# Side-chain substitutions in a minibinder for glutamyl-tRNA amidotransferase

The target was a bacterial glutamyl-tRNA amidotransferase, possibly a single domain of it.

Target sequence: MPTIKERLAEQMKATMKSGDKETLAFVRNLHAAIRKKEIDDRVDLDDAGVQKIISSSMKQRQDSIDQFRQGGREDLVAKETAELNFLKSFMPAQMEESELRTLIDWAVTEAKAASPKDMGNVMKLLMPKIQGRADGKLVNQLVRDRIGQG

Starting binder sequence: MSYEERIKKALKEALETRKKVQEFAAKLKKFIAEGDQTDEVLDILVQLENTIDDLSLLIEKFAVRGEFDESFEKLVEKYKKMLEEYKKMLGE

Co-folded model of the target and the binder:
């Protein structure tokens, strides 16, 4: 399974080949943000670290979109939206709530969980299956709710 | 060599290395524009463009913001060696 950095390098190569200058600029912007963090902090970021950078950039793009829309600058909104969508493509697809609830029911049943003290055992079974595709706070809440239902 | 002489030398080498990488990248872009698009040439061009961006970040950090440290020299030396390696791979 390719890392985000590997996917970014392949996309850079593809955009150079196709001549898609807008996407190439998005690729270079993200690479520069990653490298700035790595150079400043002297670290080699893994996918989790890269995803934090992507999330921060997505927030900045959304803030800009809101400001440009308030100013009537739909041309700038369109440009920011294109980069926002590019960034979203690197984030894991979020698990559907129904799929998440099915996994939680399975994990609670498998762990024979009957009280909050069993939460650790349930999470131990769940987390490998979720693989970062669901919000941890939401998962914890849904597990507590399910345990409370028996 | 004094600390200040080390900084000057490292900055000079970063600027020279970036110029050389930019020149080689421009040459590869011309090959690609003329239809010589092998995966090897494209892979190397990606690395050269990323190197240009990294050197620009290092130059800004040290020359503009005054934030020099020993990792700067190591990274510049790494990129100098990388450029020579890619030139050899492509017969340049």
């Amino acid at each position: 399974m390719p890392t985000i950095k590997e996917r970014l390098a392949e996309q850079m190569k593809a955009t150079m080949k196709s001549g898609d200058k807008e996407t190439l600029a998005f690729v270079r912007n993200l690479h520069a943000a990653i490298r700035k963090k790595e150079i400043d902090d002297r670290v080699d970021l893994d996918d989790a670290g890269v995803q934090k950078i992507i999330s921060s950039s997505m927030k900045q793009r959304q803030d800009s979109i809101d400001q440009f829309r308030q100013g009537g600058r739909e041309d700038l909104v369109a440009k920011e939206t294109a980069e926002l969508n590019f960034l979203k493509s690197f984030m894991p697809a979020q698990m559907e709530e129904s799929e998440l609830r099915t996994l939680i029911d399975w994990a609670v049943t498998e762990a024979k969980a009957a009280s909050p003290k069993d939460m650790g055992n349930v999470m131990k079974l769940l987390m490998p299956k979720i693989q970062g595709r669901a919000d941890g706070k939401l998962v914890n809440q849904l597990v507590r709710d399910r345990i409370g239902q028996g | 060599m004094s600390y200040e002489e080390r900084i000057k030398k490292a900055l000079k080498e970063a600027l020279e290395t970036r110029k050389k990488v930019q020149e080689f990248a421009a040459k590869l872009k011309k090959f690609i524009a003329e239809g010589d698009q092998t995966d090897e040439v494209l892979d190397i061009l990606v690395q050269l463009e990323n190197t240009i961006d990294d050197l620009s970040l290092l130059i800004e950090k040290f020359a503009v913001r005054g934030e020099f440290d020993e990792s700067f020299e190591k990274l510049v030396e790494k990129y100098k060696k990388m450029l020579e390696e890619y030139k050899k791979m492509l017969g340049e």

Nothing was measured in a laboratory: the structures were predicted, and each effect was judged from a computed score for the interface.

## The surface around target Arg35, and the edge at Lys13

The first variant carried Asp54Tyr in the binder's second helix, where the aspartate had lain against target Arg35 and formed a salt bridge with it. Computed binding went down sharply. No reliable pose emerged, but replacing a small, charge-paired residue with a bulky neutral ring was a plausible cause. The starting sequence remained the working design.

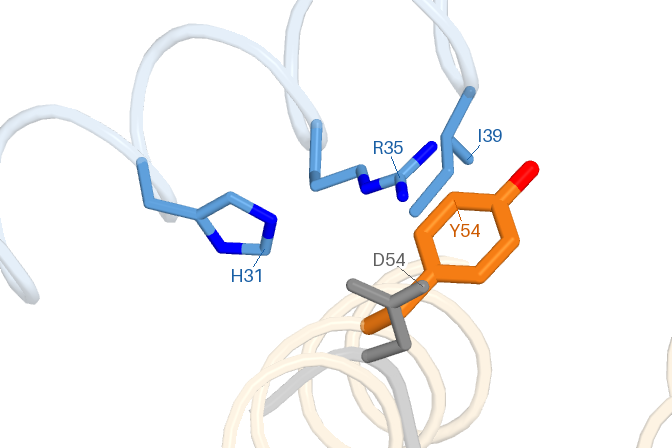
Asp54Tyr beside target His31, Arg35 and Ile39, with the old side chain gray, the new one orange and the target's residues blue. In every panel, a dashed line is a polar contact in that particular model; the description keeps to bonds found in a majority of the models.

One turn along, Leu57Glu replaced a leucine that rested on target Arg35, Lys36 and Ile39. This variant was far inferior by the score and could not be placed on the target with confidence. Despite the positive charges nearby, the site probably needed a nonpolar partner for the isoleucine and the hydrocarbon stems of the basic residues.

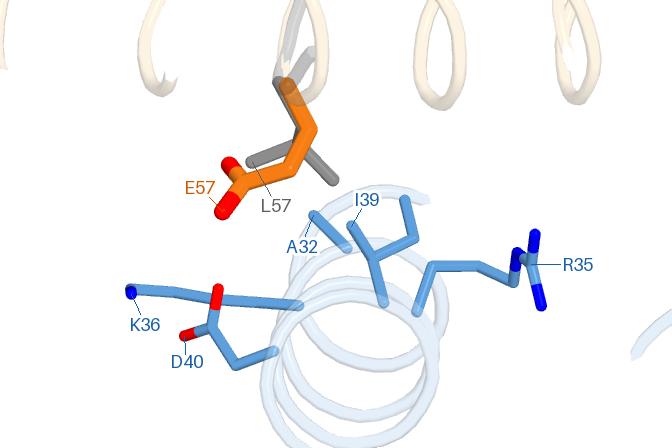
Leu57Glu, laid onto the earlier design's pose, near target Ala32, Arg35, Lys36, Ile39 and Asp40.

Asp39Tyr altered a residue early in the same helix that only grazed target Lys13. The variant was predicted to bind much more weakly, and its pose was uncertain. Losing a negative charge near the lysine may have mattered, although so slight a contact did not explain so large an effect.

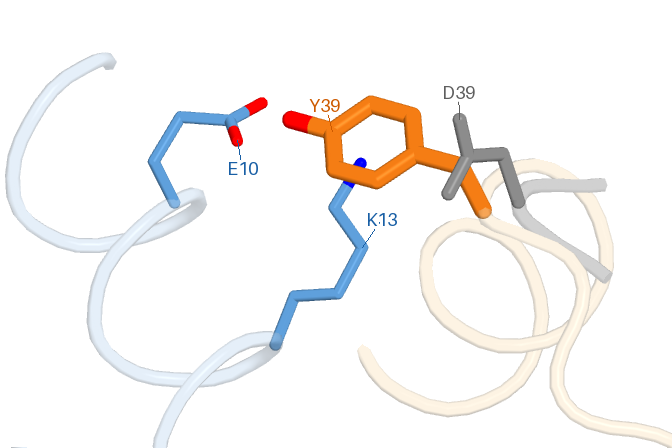
Asp39Tyr, superimposed on the earlier design's pose, near target Glu10 and Lys13.

Leu57Phe put an aromatic ring in place of the leucine lying across target Arg35, Lys36 and Ile39. Computed binding was about the same, and the leucine stayed. The ring touched target Ala32, Lys36 and Ile39, suggesting that nonpolar character mattered more here than exact shape.

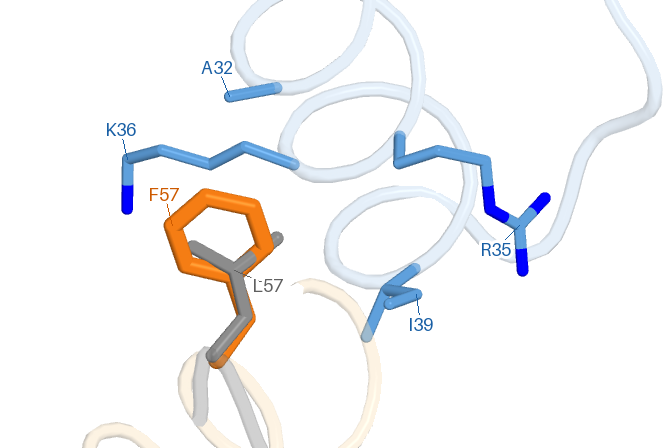
Leu57Phe with target Ala32, Arg35, Lys36 and Ile39.

## The middle of the binder's second helix

Asn50Phe exchanged a small polar residue whose only partner was target His31. Computed binding went up greatly, and this variant became the working design. The phenylalanine kept that contact and reached target Ala9, Met12 and Val27, probably burying a nonpolar patch that asparagine had left uncovered. Elsewhere, binder Asp39 gained a salt bridge to target Lys17, binder Val46 met target Ala9, and binder Asp54 formed a hydrogen bond to target His31.

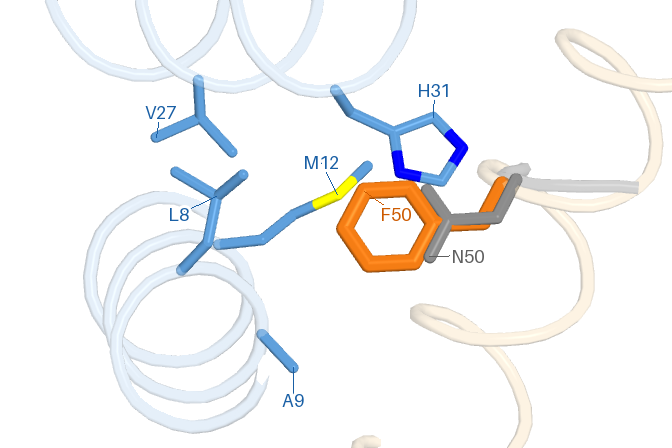
Asn50Phe with target Leu8, Ala9, Met12, Val27 and His31.

On this background, Asp54Met removed the carboxylate that engaged both target His31 and Arg35. The result was far inferior by the score. Methionine lay against target Arg35 and Ile39 but made neither the hydrogen bond nor the salt bridge, and the added nonpolar contact apparently could not compensate.

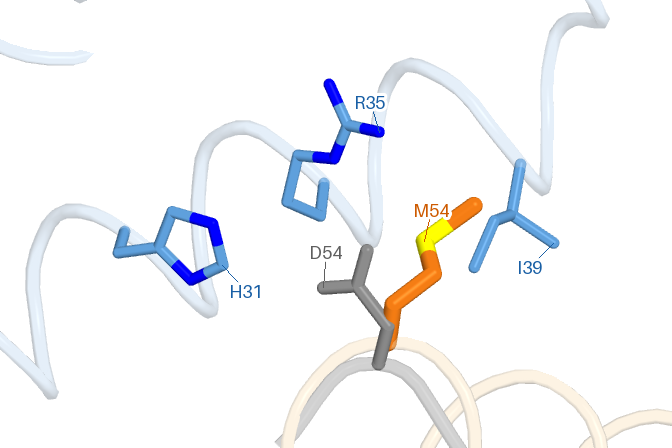
Asp54Met with target His31, Arg35 and Ile39.

Glu49Asp shortened a binder side chain that ran along target Met12 and Met16 and paired with target Arg28. The variant was predicted to bind more weakly. Of those partners, aspartate retained only Met12. Since the charge was unchanged, reduced reach was the likely cause.

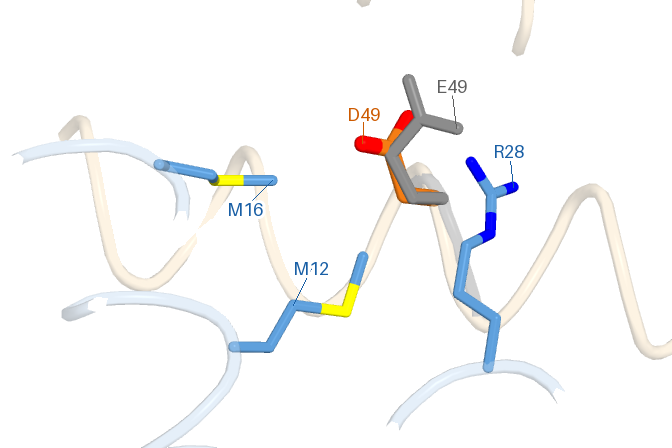
Glu49Asp with target Met12, Met16 and Arg28.

Glu49Phe replaced the same glutamate, with its methionine contacts and salt bridge, by a large uncharged residue. The score hardly moved, so glutamate was retained. Phenylalanine covered target Met12 and Met16 without pairing with Arg28. Together with the aspartate result, this suggested that spanning the methionines mattered more than carrying a charge.

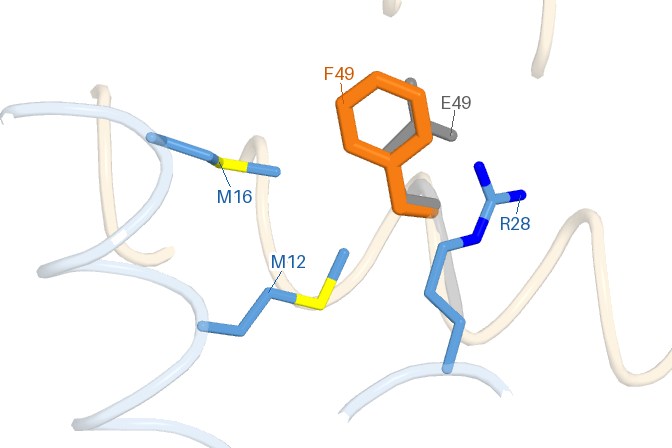
Glu49Phe with target Met12, Met16 and Arg28.

Leu58Tyr enlarged a binder residue that leaned on target Ile39. Computed binding went down steeply. Tyrosine still touched the isoleucine, but binder Phe50 lost target Val27, binder Asp54 lost its hydrogen bond to target His31, and binder Lys61 lost a salt bridge to target Asp40. The larger ring may have levered the helix out of position.

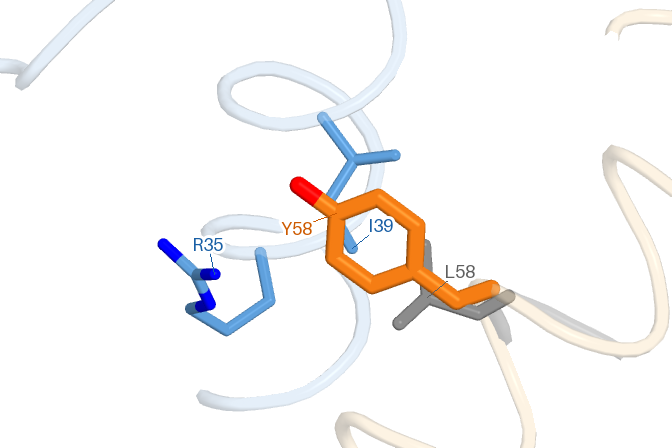
Leu58Tyr with target Arg35 and Ile39.

## Along the target helices, from Lys13 to Arg35

Leu42Trp changed a binder leucine that sat against target Lys13 and Lys17. This variant was superior by the score and was carried forward. Tryptophan kept both lysines and added target Met16, although binder Val46 lost that methionine and binder Leu57 lost target Lys36. The broad indole ring probably covered the methionine and the lysine stems more fully.

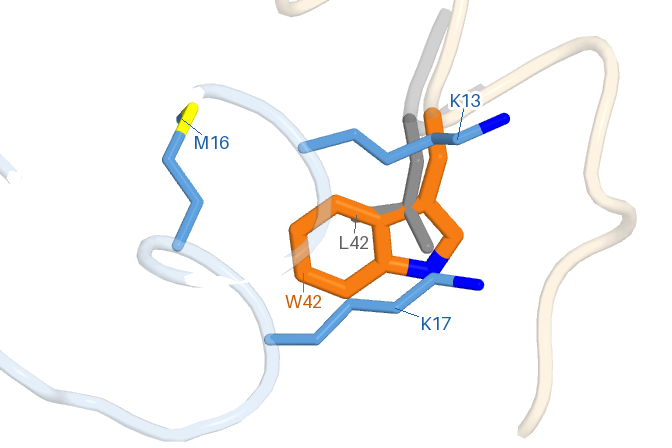
Leu42Trp with target Lys13, Met16 and Lys17.

Asp53Ile placed a branched hydrocarbon where the binder had made a salt bridge to target Arg28. Predicted to bind more tightly, the variant became the working design. Isoleucine fitted against target Arg28, His31 and Ala32, and binder Leu57 regained target Lys36. Filling this space seemed to be worth more than the ion pair, whose partners must shed water to meet.

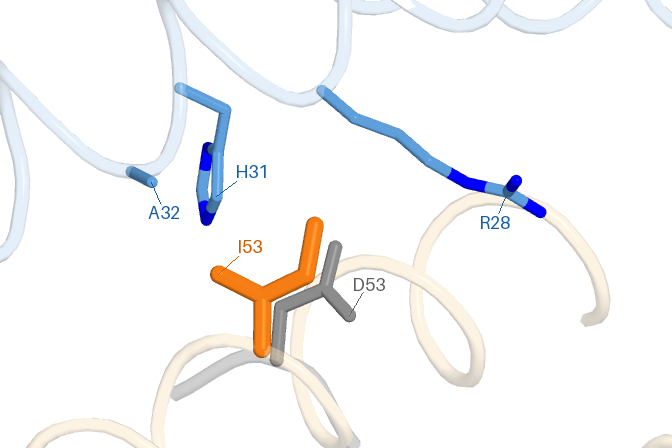
Asp53Ile with target Arg28, His31 and Ala32.

Next door, Asp54Gln substituted a neutral amide for the aspartate that bonded to target His31 and Arg35. Computed binding went down. Glutamine preserved the hydrogen bond and still lay against the arginine, but the salt bridge disappeared, and binder Phe50 lost target Val27. Like the tyrosine and methionine results, this pointed to a need for negative charge at position 54.

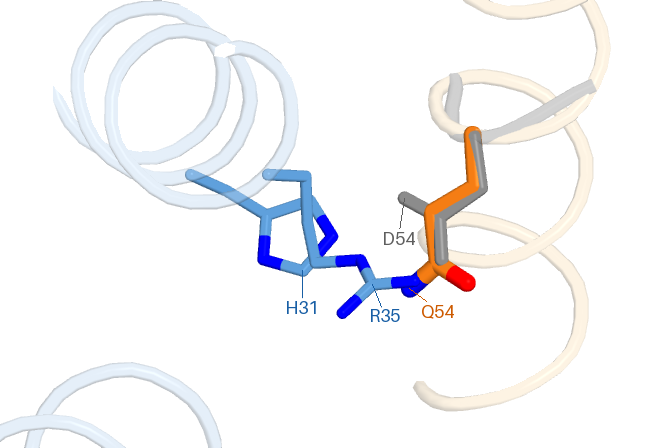
Asp54Gln with target His31 and Arg35.

## The periphery and the patch around target Met12

Phe68Val altered a binder loop residue with no consistent target contact. The variant was comparable by the score and was not adopted. Valine likewise found no lasting partner. Binder Phe72 gained target Ile39 and Arg42 while other contacts lapsed, including a salt bridge from binder Arg65 to target Asp40, so the shifts may have cancelled out.

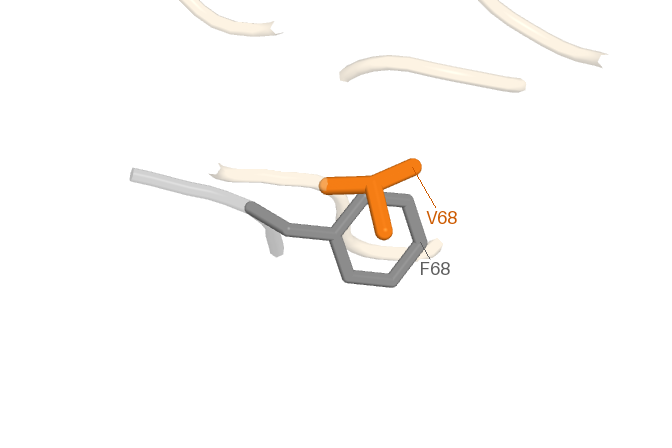
Phe68Val, with no target residue close enough to be drawn.

Phe50Ile replaced the ring that spanned target Ala9, Met12, Val27 and His31. The variant was predicted to bind more weakly. Isoleucine held only Met12 and His31, and binder Glu49 lost target Met12. Being nonpolar was apparently insufficient without the length to cross the patch.

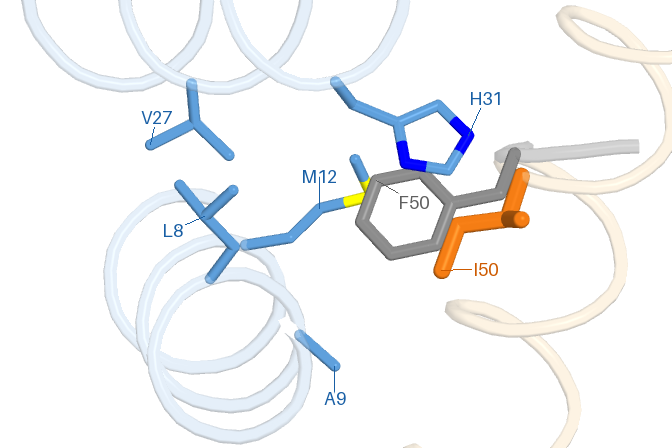
Phe50Ile with target Leu8, Ala9, Met12, Val27 and His31.

Lys61His changed a binder lysine that donated a hydrogen bond to the backbone of target Ile39. Computed binding held roughly steady, and lysine was kept. Histidine instead touched target Asp40 and formed a hydrogen bond with it, probably an exchange of similar value.

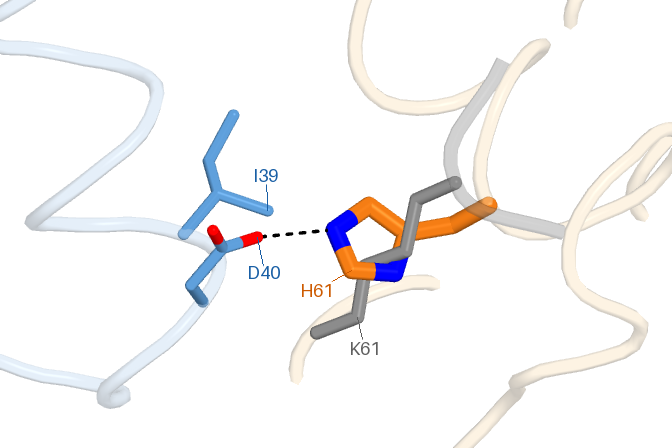
Lys61His with target Ile39 and Asp40.

Phe50Met put a long, flexible chain in place of the ring contacting target Ala9, Met12, Val27 and His31. The score was essentially unchanged, leaving phenylalanine in the working design. Methionine missed Val27 but, unlike isoleucine, reached Ala9 as well as Met12 and His31. That extra reach may explain why it was tolerated.

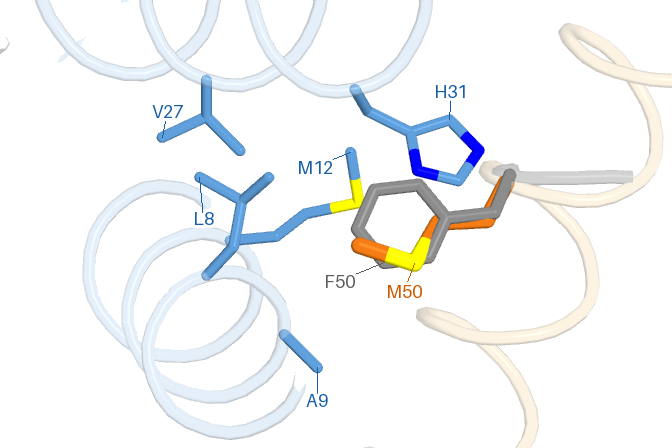
Phe50Met with target Leu8, Ala9, Met12, Val27 and His31.

In the binder's third helix, Leu75Glu replaced a leucine that just brushed target Arg35 and Ile39. This variant was predicted to bind about as tightly as the working design and was set aside. Glutamate formed a salt bridge with Arg35, but binder Lys78 now lay near that same arginine, and their repulsion may have offset the gain.

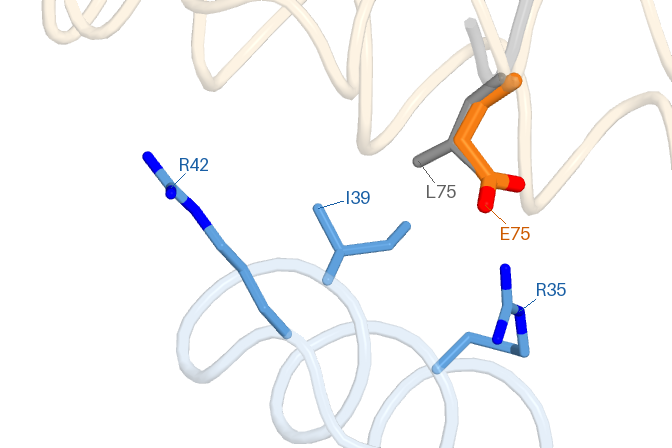
Leu75Glu with target Arg35, Ile39 and Arg42.

## The interface as a whole

The best design of the series combined Leu42Trp, Asn50Phe and Asp53Ile. It was far superior to the starting binder by the score, and its interface was predicted with confidence.

Final binder sequence: MSYEERIKKALKEALETRKKVQEFAAKLKKFIAEGDQTDEVWDILVQLEFTIIDLSLLIEKFAVRGEFDESFEKLVEKYKKMLEEYKKMLGE

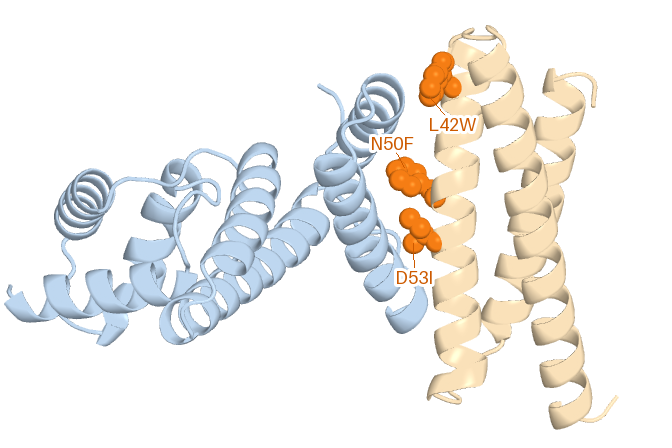
The final complex, with the target pale blue, the binder pale orange and the side chains that differ from the start as orange spheres.

The predictions favored a binder whose second helix laid nonpolar side chains along the target's helices, including the stems of their lysines and arginines. Binder position 50 did best with a long hydrophobic residue, phenylalanine or methionine, reaching from target His31 to Ala9. Tryptophan was preferred at position 42 and isoleucine at 53, while 57 accepted leucine or phenylalanine. Position 49 took glutamate or phenylalanine, both long enough to span target Met12 and Met16.

Among the polar residues, the predictions most clearly favored binder Asp54, paired with target Arg35 and His31, and they preferred aspartate to tyrosine at binder position 39. The changes to avoid in the binder were a neutral residue at 54, glutamate at 57, tyrosine at 39 or 58, and shorter side chains at 49 or 50. The substitutions tried at binder positions 61, 68 and 75 rearranged contacts without appreciably changing computed binding.